# Side-chain preferences at an antibody interface with a DUF4920 domain-containing protein

The surface covered by the binder was a patch of strands and adjoining loops on a DUF4920 domain-containing protein from Bacteroidota. It combined exposed nonpolar side chains with both acidic and basic ones. The binder was an antibody Fv of 227 residues.

Target sequence: MLRNLFFLLIMASAVASCNSQPDDTTKETGQPQSFGKLITPDNAIPYAEMVAKMENAESMNVKVKGTVQAVCQAKGCWMNINDAQASNETFVQFEDYGFFMPKDISGREVILEGKVYKEETPVDQLRHFAEDEGKSKEEIEAITEPVEEMKFMATGVLLMPEKRGK

Starting design: VH: EVQLVESGGGLVQPGGSLRLSCAASGFSINDYLMHWVRQAPGKGLEWVAVISAYTNQAAYADSVKGRFTISADTSKNTAYLQMNSLRAEDTAVYYCARDIDGTDEDDDYWGQGTLVTVSS VL: DIQMTQSPSSLSASVGDRVTITCRASQDIGDYLAWYQQKPGKAPKLLIYSASNLQSGVPSRFSGSGSGTDFTLTISSLQPEDFATYYCQQYRGNPRTFGQGTKVEIK

Co-folded model of the target and the binder:
Amino acid sequence: MLRNLFFLLIMASAVASCNSQPDDTTKETGQPQSFGKLITPDNAIPYAEMVAKMENAESMNVKVKGTVQAVCQAKGCWMNINDAQASNETFVQFEDYGFFMPKDISGREVILEGKVYKEETPVDQLRHFAEDEGKSKEEIEAITEPVEEMKFMATGVLLMPEKRGK
Amino acid sequence: EVQLVESGGGLVQPGGSLRLSCAASGFSINDYLMHWVRQAPGKGLEWVAVISAYTNQAAYADSVKGRFTISADTSKNTAYLQMNSLRAEDTAVYYCARDIDGTDEDDDYWGQGTLVTVSS
Amino acid sequence: DIQMTQSPSSLSASVGDRVTITCRASQDIGDYLAWYQQKPGKAPKLLIYSASNLQSGVPSRFSGSGSGTDFTLTISSLQPEDFATYYCQQYRGNPRTFGQGTKVEIK
């Protein structure tokens, strides 16, 4: 009886009333959230292991555990992950699979299933980008090495719950 | 050793209900997605449903949405397919299968199938 | 939904022939495509995953190729035990979908 009246009061306002409802303050309930293709954590490897395996591969299909460093603030259509180290990141895209990540998940643990691959930007293209950005001739001529990045095209993501006690 | 055993098939009238079971051994269904796939006599394979016991989320083919419910009981290591409002076109062998996740450790595990016949 | 269109629907070939079966997806599925073999009265058996990866225990005369929307299963030298129906399946997303199947008959 009281629970039904409580929900009716909330429904009467499309406004978020400051009630003591646990559901509004405990979005991290200990349940993972699934995005894209349903996946499980089975066979997920640590981020560092994926990086090591990619030393001798151009691409591979993998399930990997990582930490979210940044998320696209426009629509959540990309994110960066690592093993919580700031110096090494993998760019993750979802656009071909039609889902978005929440924008407020930096620091959260994720499990991704998809394809990890290397992408190289050749010197000529890097110099072209520098010209378009208005860099000096000296800055452009300093670009002598291609840039290689490890990228991930994800088909499914598990967003793991935050640790209890926040 | 991994094994999947379906049961619960049989003859049922249109509008009736059946519950299929898929008993798993050799692995935990909490660790893998579980699928139902059906095959009408003389026809091709049709995917029916998937469940993650881990997230308790499910997805369905349009042909069964609203009529069928997939569920999992991890304490019995068993997946279920509750089939309601059955129609003649639901007549098929129903297989359960453990997910193919596309990694180098993929293994292919299907049950033997259980026949469902929907007929007056 | 992603529709999978398989061709041909059936074929007859002699032992030793090269057999090619194609599968087309209605949208880009990357390499998230599997090939299954099914013999009468049996459950399907996985042959190929990730478009081109041979499942453990599958003979090397089977191969898969393609990515995106167009995929091919090839049997390089058909054997008598290869009489079966073959299915492609996309697993890029849900609903997962199968092709209509290709029945291979040995002459």
């Amino acid at each position: 009886m009281l629970r039904n009246l409580f929900f009716l009061l909330i429904m009467a306002s499309a406004v978020a009333s400051c009630n003591s409802q646990p559901d509004d303050t405990t979005k991290e309930t200990g349940q993972p959230q699934s995005f894209g293709k349903l996946i499980t954590p089975d066979n997920a490897i640590p981020y560092a292991e994926m990086v090591a395996k990619m030393e001798n591969a151009e691409s591979m299909n993998v399930k990997v555990k990582g930490t979210v460093q940044a998320v696209c603030q426009a629509k959540g259509c990309w994110m960066n992950i690592n093993d919580a180290q700031a110096s090494n990141e993998t760019f993750v895209q979802f656009e071909d699979y039609g889902f978005f990540m929440p924008k407020d998940i930096s620091g959260r643990e994720v499990i991704l299933e998809g394809k990890v691959y290397k992408e190289e930007t050749p010197v000529d293209q890097l110099r072209h980008f520098a010209e378009d950005e208005g860099k000096s001739k000296e800055e452009i001529e300093a670009i002598t090495e291609p840039v290689e990045e490890m990228k991930f095209m994800a088909t499914g993501v598990l967003l793991m719950p935050e640790k209890r006690g926040k | 050793e991994v094994q999947l055993v379906e049961s619960g098939g049989g003859l049922v009238q249109p509008g009736g209900s059946l519950r299929l079971s898929c008993a798993a051994s050799g692995f935990s269904i909490n660790d893998y997605l579980m699928h139902w796939v059906r095959q009408a006599p003389g026809k091709g394979l049709e995917w029916v449903a998937v469940i993650s016991a881990y997230t308790n989320q499910a997805a369905y083919a349009d042909s069964v949405k609203g009529r069928f419910t997939i569920s999992a009981d991890t304490s019995k290591n068993t997946a279920y397919l509750q089939m309601n409002s059955l129609r003649a076109e639901d007549t098929a062998v129903y297989y359960c299968a453990r997910d193919i996740d596309g990694t180098d450790e993929d293994d292919d595990y299907w049950g033997q199938g259980t026949l469902v016949t929907v007929s007056s | 939904d992603i529709q999978m269109t398989q061709s041909p629907s059936s074929l007859s070939a002699s032992v030793g022939d090269r057999v090619t079966i194609t599968c087309r997806a209605s949208q880009d599925i990357g390499d998230y495509l599997a090939w299954y073999q099914q013999k009468p009265g049996k459950a399907p058996k996985l042959l190929i995953y990730s478009a081109s990866n041979l499942q453990s225990g599958v003979p090397s005369r089977f191969s898969g190729s393609g990515s995106g929307t167009d995929f091919t299963l090839t049997i390089s030298s058909l054997q008598p035990e290869d009489f079966a129906t073959y299915y492609c399946q996309q697993y890029r997303g849900n609903p997962r979908t199968f092709g209509q199947g290709t029945k291979v008959e040995i002459k």

No binding measurements were involved; every structure and outcome described here was predicted. Numbering is sequential along each chain rather than by an antibody scheme. Binder residues carry the prefix VH or VL, and unprefixed residues belong to the target.

In the starting model, VH L33 lay against the target loop at L38, I39 and T40, while VH Y54 rested on P32, P41, L158 and M160. The backbones of VH D31 and VL Y91 formed hydrogen bonds with T40 and K37, respectively, and VH D101 made a salt bridge with K63. Each mutant was built on and compared with the baseline, the best design so far, which was initially the starting design.

## 1. VH Y32V + VL Y32L + VL G93E

Relative to the baseline, VH Y32V + VL Y32L + VL G93E was predicted to disfavor complex formation. VH Y32 had rested against D42, VL Y32 had brushed K37, N61, G114 and T155, and VL G93 had lacked a stable partner. The mutant could not be placed reliably on the target, leaving its contacts unknown. Aliphatic side chains may have suited these polar surroundings less well than tyrosines, but no mutation was isolated and none was kept.

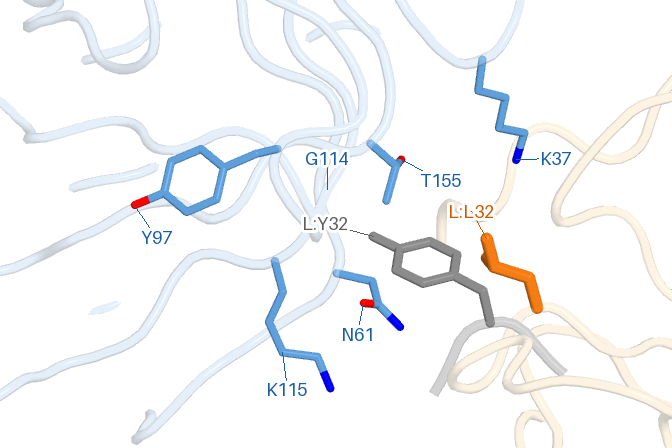
VL Y32L near K37, N61, G114 and T155, with the old side chain in gray, the new one in orange and target residues in blue. Dashes in these pictures mark polar contacts in a single prediction; the text counts only contacts that most of the models share.

## 2. VH S52V + VH A58L + VL Y32S

With VH S52V + VH A58L + VL Y32S in place, predicted binding was much weaker than for the baseline, which was retained. VH S52 had grazed I39 and T40, and VH A58 had just reached L38. Larger residues might have crowded this loop, while serine removed the lightly contacting ring of VL Y32. No dependable model of the complex emerged to separate these possibilities.

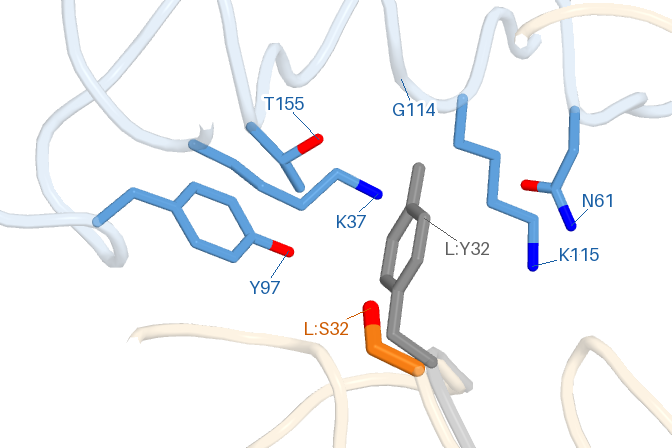
VL Y32S, overlaid on the baseline pose, near K37, N61, G114 and T155.

## 3. VH Q57R + VL Y91H + VL R92S

The expected effect of VH Q57R + VL Y91H + VL R92S was weaker binding, and the set was discarded. Previously, VH Q57 had leaned on L38, VL Y91 had bonded to K37, and VL R92 had skimmed K37, D96 and T155. The new contacts were uncertain. Because the K37 bond used the binder's backbone, histidine need not have abolished it, and the cause remained unresolved.

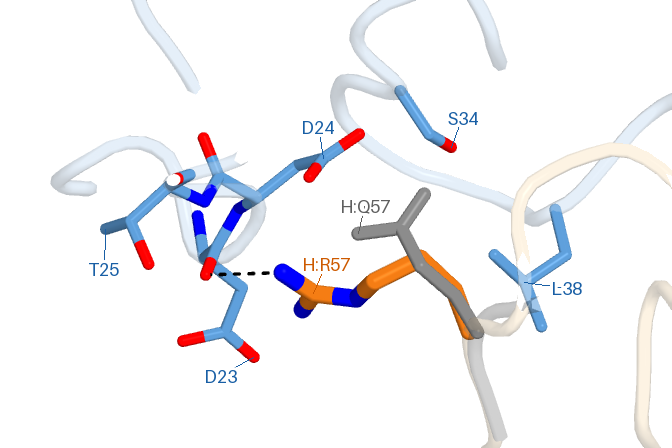
VH Q57R with D23, D24, T25, S34 and L38.

## 4. VH Q57A + VH G102E + VL R92S

VH Q57A + VH G102E + VL R92S was expected to lower affinity sharply and was not carried forward. Alanine shortened the side chain that had met L38, serine removed a positive charge near D96, and glutamate added bulk and charge where VH G102 had grazed N61. Losing glycine could also have restricted the CDR-H3 backbone, although the mutant's placement was too uncertain to show this.

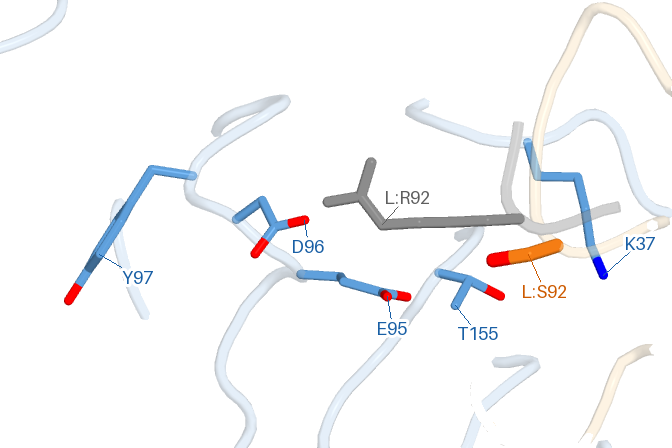
VL R92S with K37, E95, D96, Y97 and T155.

## 5. VL G30D

There was reason to expect that VL G30D weakened binding, so the baseline stood. The glycine had made no persistent contact with the target, and the aspartate mutant gave no reliable bound arrangement. The contacts therefore did not explain the result.

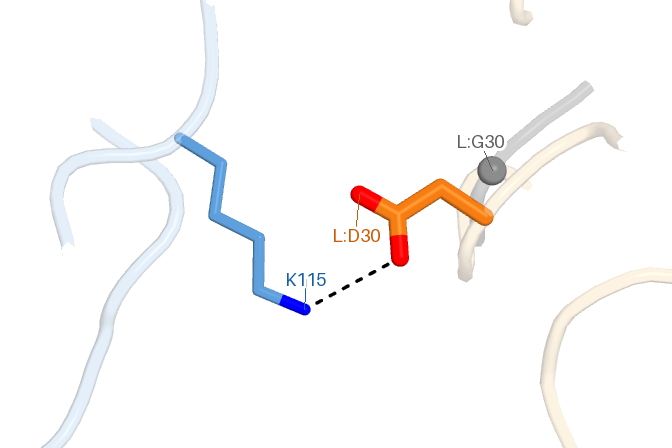
VL G30D and target residue K115.

## 6. VH D101S + VL Y91I + VL G93P

For the binder carrying VH D101S + VL Y91I + VL G93P, modelled association was strongly disfavored relative to the baseline. VH D101 had paired with K63 while lying near the like charges of D42 and E113, so serine would have removed attraction and repulsion together. Isoleucine and proline might also have reshaped CDR-L3, whose backbone had bonded to K37. The new interface could not be defined, and all three mutations were dropped.

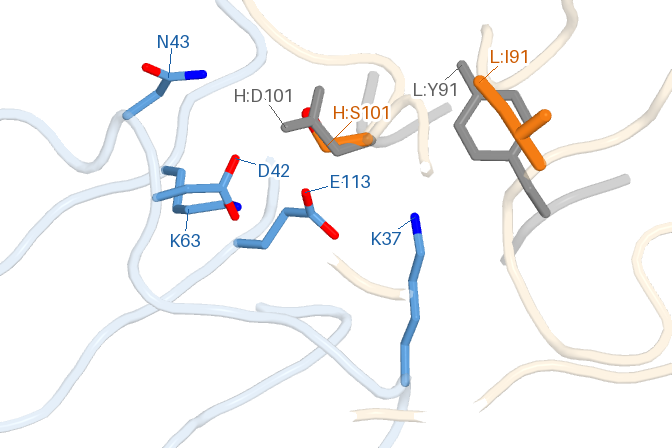
VH D101S + VL Y91I with K37, D42, N43, K63 and E113.

## 7. VH T55V

Relative to the baseline, VH T55V seemed to leave predicted complex formation essentially unaffected. Valine, similar to threonine in shape, kept the contact with P32 and also reached S34. Elsewhere, VH D101 gained a hydrogen bond to N43, while VH T103 lost its contact with V62. The threonine hydroxyl thus appeared dispensable, but its removal offered no clear benefit and the baseline was unchanged.

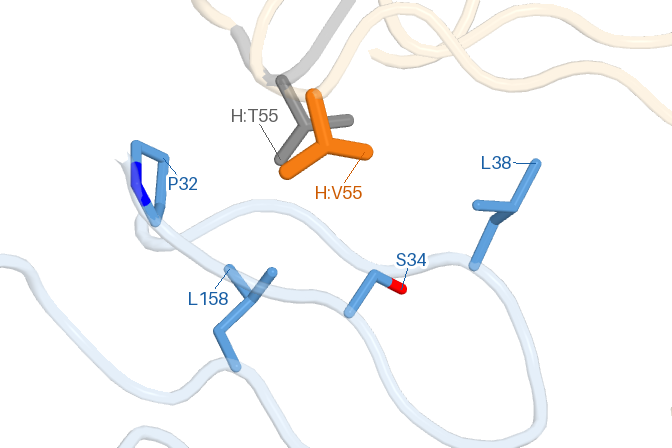
VH T55V with P32, S34, L38 and L158.

## 8. VH D31R + VH A59P + VH D101N

With VH D31R + VH A59P + VH D101N in place, computed binding was far weaker, and the mutant was set aside. VH D31 had bonded to T40 through its backbone, and VH A59 had lightly touched L38. No trustworthy geometry was obtained for the replacements. As in mutant 6, the charged partner of K63 was lost, but both mutants also introduced a proline, so the salt bridge could not be singled out.

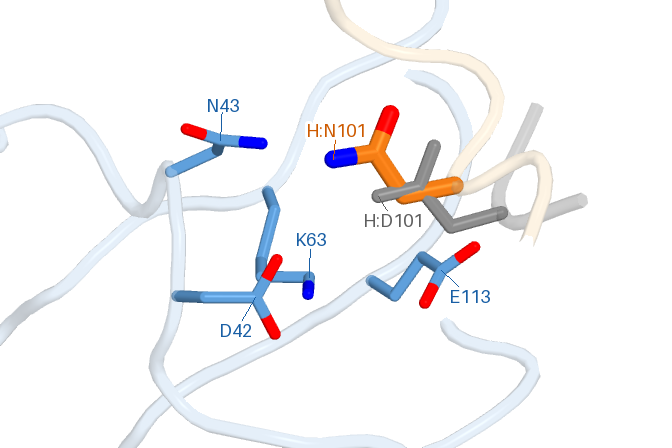
VH D101N among D42, N43, K63 and E113.

## 9. VH T103N

The predicted effect of VH T103N was that binding became neither stronger nor weaker. Threonine had sat against V62, whereas asparagine lay against K63 and formed hydrogen bonds to the backbones of N43 and K63. VL R96 also gained a bond to the L38 backbone. The new bonds may merely have offset the lost nonpolar contact and the cost of shedding water from the amide. Threonine was retained.

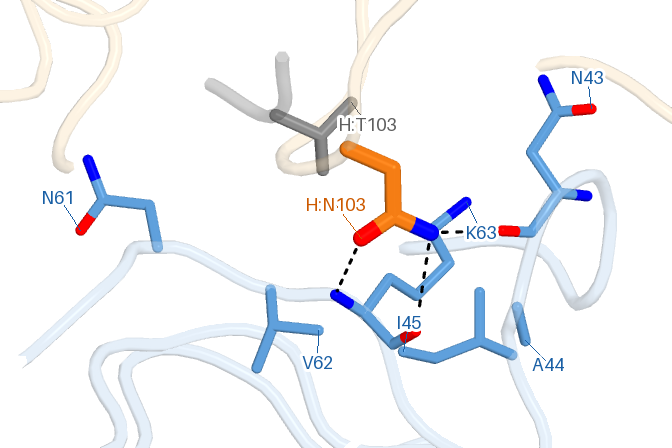
VH T103N with N43, N61, V62 and K63.

## 10. VH L33M + VH Y54M + VL R92F

VH L33M + VH Y54M + VL R92F was expected to reduce affinity greatly and was not adopted. VH L33 and VH Y54 had covered much of the nonpolar surface, including P32, L38, P41 and L158. Flexible methionines may have matched it less well than a branched side chain and a flat ring, while phenylalanine removed the charge near D96. Without a credible bound model, these explanations remained tentative.

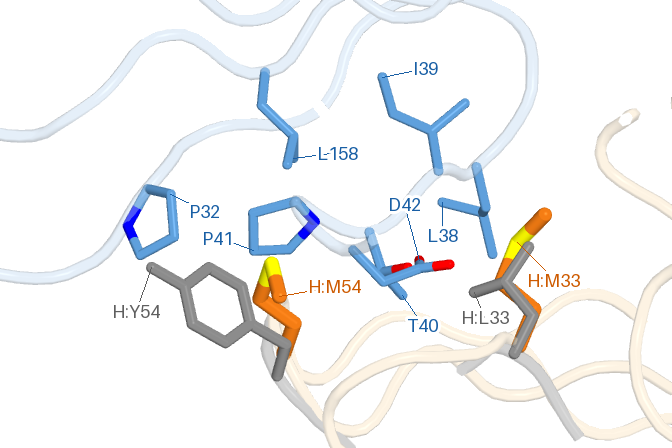
VH L33M + VH Y54M, overlaid on the baseline pose, with P32, L38, I39, T40, P41 and L158.

## 11. VH D31N + VH Q57H + VL R96E

There was reason to expect that VH D31N + VH Q57H + VL R96E made binding much weaker, and the baseline was kept. VH D31 and VH Q57 had engaged T40 and L38, while VL R96 had stood near the like charge of K37. The mutant's contacts could not be established. Charge reversal might have relieved the repulsion, but any such benefit did not carry this combination.

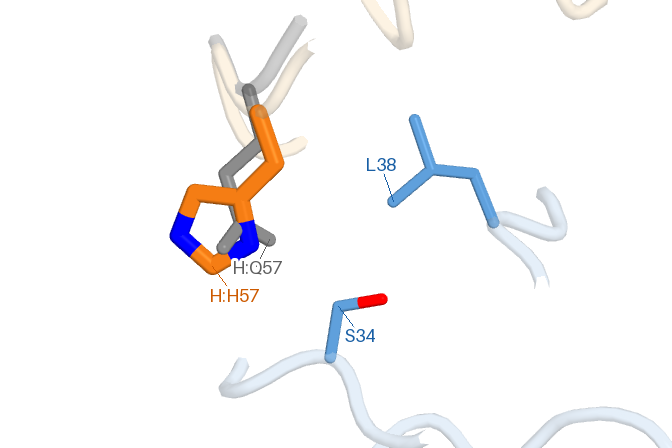
VH Q57H beside S34 and L38.

## 12. VH D99L

For the binder carrying VH D99L, predicted association was strongly favored over the baseline, and this mutant became the new baseline. Neither aspartate nor leucine at this CDR-H3 position contacted the target steadily. The only contact gained was between VH T103 and K63, which hardly explained so large an effect. One possibility was that a nonpolar residue near the base of the loop stabilized a conformation suited to the target.

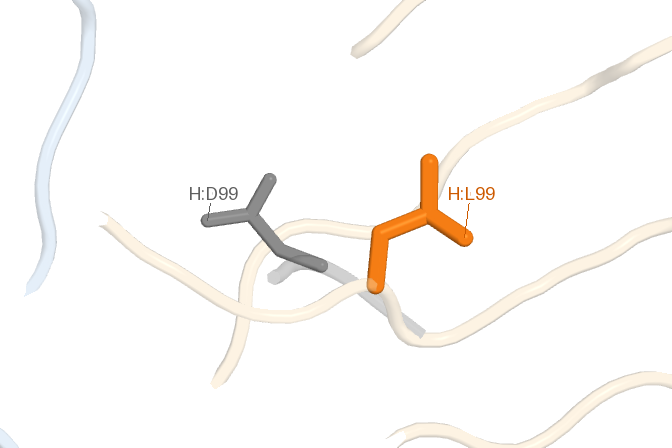
VH D99L, with no target residue close enough to be drawn.

## 13. VH S52D

Relative to the new baseline, VH S52D was predicted to disfavor complex formation strongly and was discarded. Serine had made glancing contact with L38, I39 and T40, whereas the aspartate mutant had no well-defined placement. A larger, charged group was probably difficult to accommodate beside this partly nonpolar loop. A shortage of space would also fit mutant 2, which had carried valine here among other mutations.

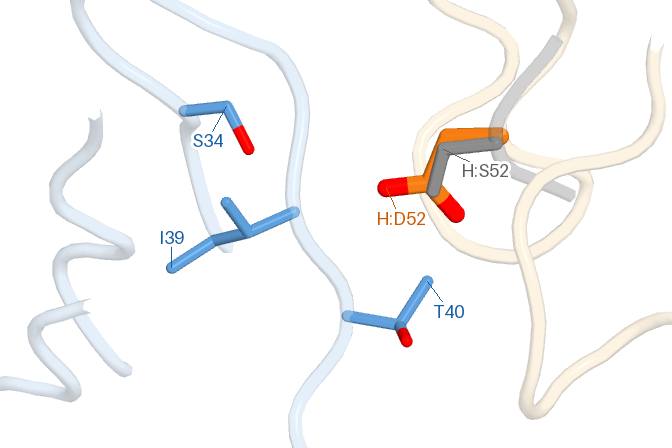
VH S52D, overlaid on the baseline pose, with S34, I39 and T40.

## 14. VH N30K + VH Y32K + VL G30D

With VH N30K + VH Y32K + VL G30D in place, predicted binding was stronger, and all three mutations joined VH D99L in the baseline. VH K32 formed a salt bridge with D42, against which tyrosine had only rested. VL D30 lay against K115 and formed a salt bridge with it, while VH K30 brushed T40. Neither of these last two positions had previously held a steady contact.

Charge complementarity was a plausible explanation, although no single mutation could be credited. VL G30D alone had been unfavorable in mutant 5, so either its effect depended on the VH background or the accompanying mutations outweighed its cost.

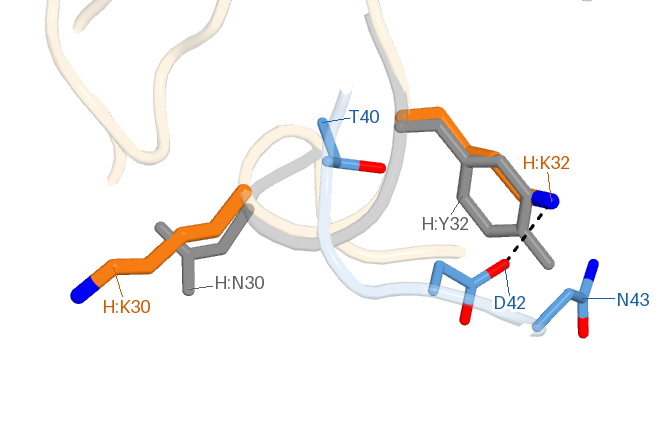
VH N30K + VH Y32K with T40, D42 and N43.

## 15. VH S52D + VH G102D + VL L33Y

The expected effect of VH S52D + VH G102D + VL L33Y was much weaker binding, and the set was rejected. In the baseline, the VH G102 backbone bonded to E113, so aspartate there might have met repulsion. VL L33 had no regular target contact, and the mutant's interface was unresolved. VH S52D, again beside L38, I39 and T40, could have accounted for the loss by itself.

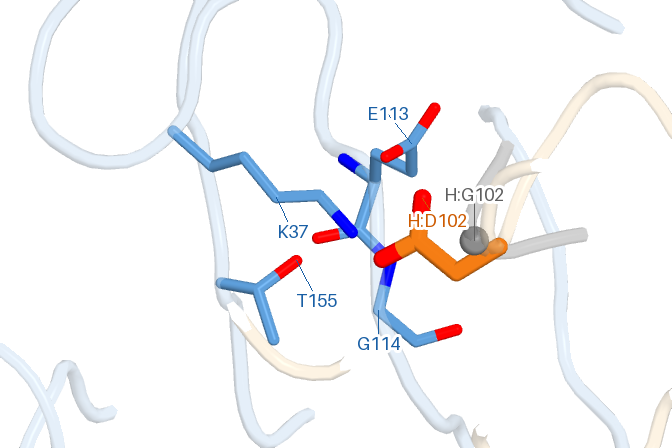
VH G102D, overlaid on the baseline pose, with K37, E113, G114 and T155.

## 16. VH S52D + VH A58S + VH G102D

VH S52D + VH A58S + VH G102D was expected to lower affinity markedly, leaving the baseline in place. The aspartates again replaced small residues beside the L38 loop and E113, while serine added polarity where VH A58 had grazed L38. No convincing complex was obtained. A large loss thus occurred without VL L33Y, but the effect of VH G102D remained confounded with that of VH S52D.

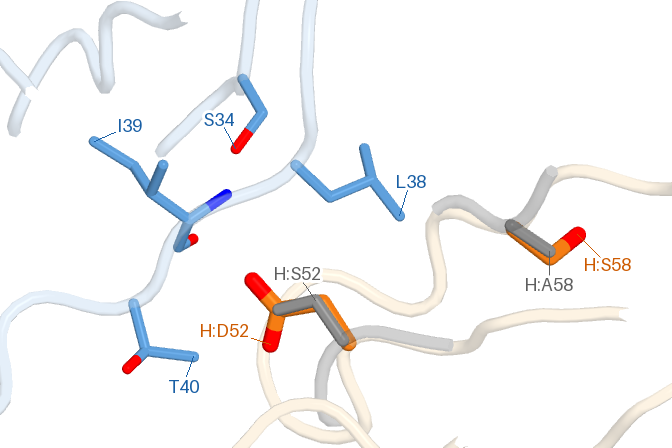
VH S52D + VH A58S, overlaid on the baseline pose, with S34, L38, I39 and T40.

## The resulting design and the preferences of the target

The best design was mutant 14, which differed from the start by VH N30K + VH Y32K + VH D99L + VL G30D. It was predicted to bind far better than the starting design, and its interface was modelled with confidence.

Final design: VH: EVQLVESGGGLVQPGGSLRLSCAASGFSIKDKLMHWVRQAPGKGLEWVAVISAYTNQAAYADSVKGRFTISADTSKNTAYLQMNSLRAEDTAVYYCARLIDGTDEDDDYWGQGTLVTVSS VL: DIQMTQSPSSLSASVGDRVTITCRASQDIDDYLAWYQQKPGKAPKLLIYSASNLQSGVPSRFSGSGSGTDFTLTISSLQPEDFATYYCQQYRGNPRTFGQGTKVEIK

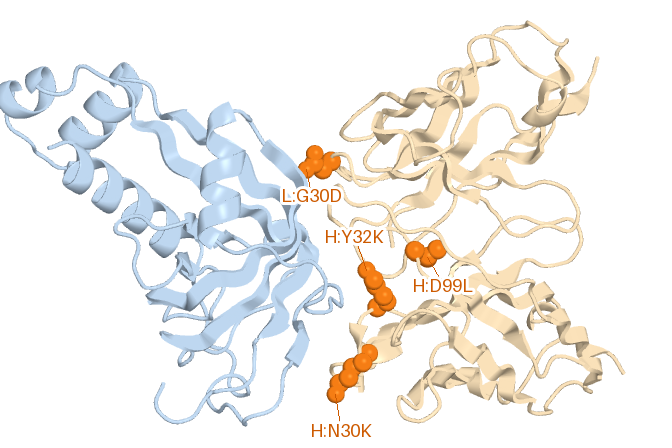
The whole final complex, with the target in pale blue, the binder in pale orange and side chains that differ from the start as orange spheres.

The predictions favored a binder that covered the nonpolar patch and matched the charges around it. Aliphatic VH L33 lay on L38 and T40, and aromatic VH Y54 on P32, P41 and L158, supported by VH T55 and VH Q57. Basic VH K32 and VL R92 paired with D42 and D96, respectively, while acidic VH D101 paired with K63, and VL D30 and VL D31 with K115. VL Y32 and VH D104 engaged N61, and the backbones of VH D31, VH G102 and VL Y91 bonded to T40, E113 and K37. Most of these roles were inferred from the model rather than tested singly.

Among single mutations, the predictions strongly favored leucine over aspartate at VH 99, despite its lack of a steady target contact, and tolerated valine at VH 55 and asparagine at VH 103. The clearest substitution to avoid was aspartate in place of the small, neutral VH S52. On the weaker evidence of combined mutations, the predictions also favored keeping glycine at VH 102, the acid at VH 101, leucine at VH 33 and the tyrosines at VH 54, VL 32 and VL 91.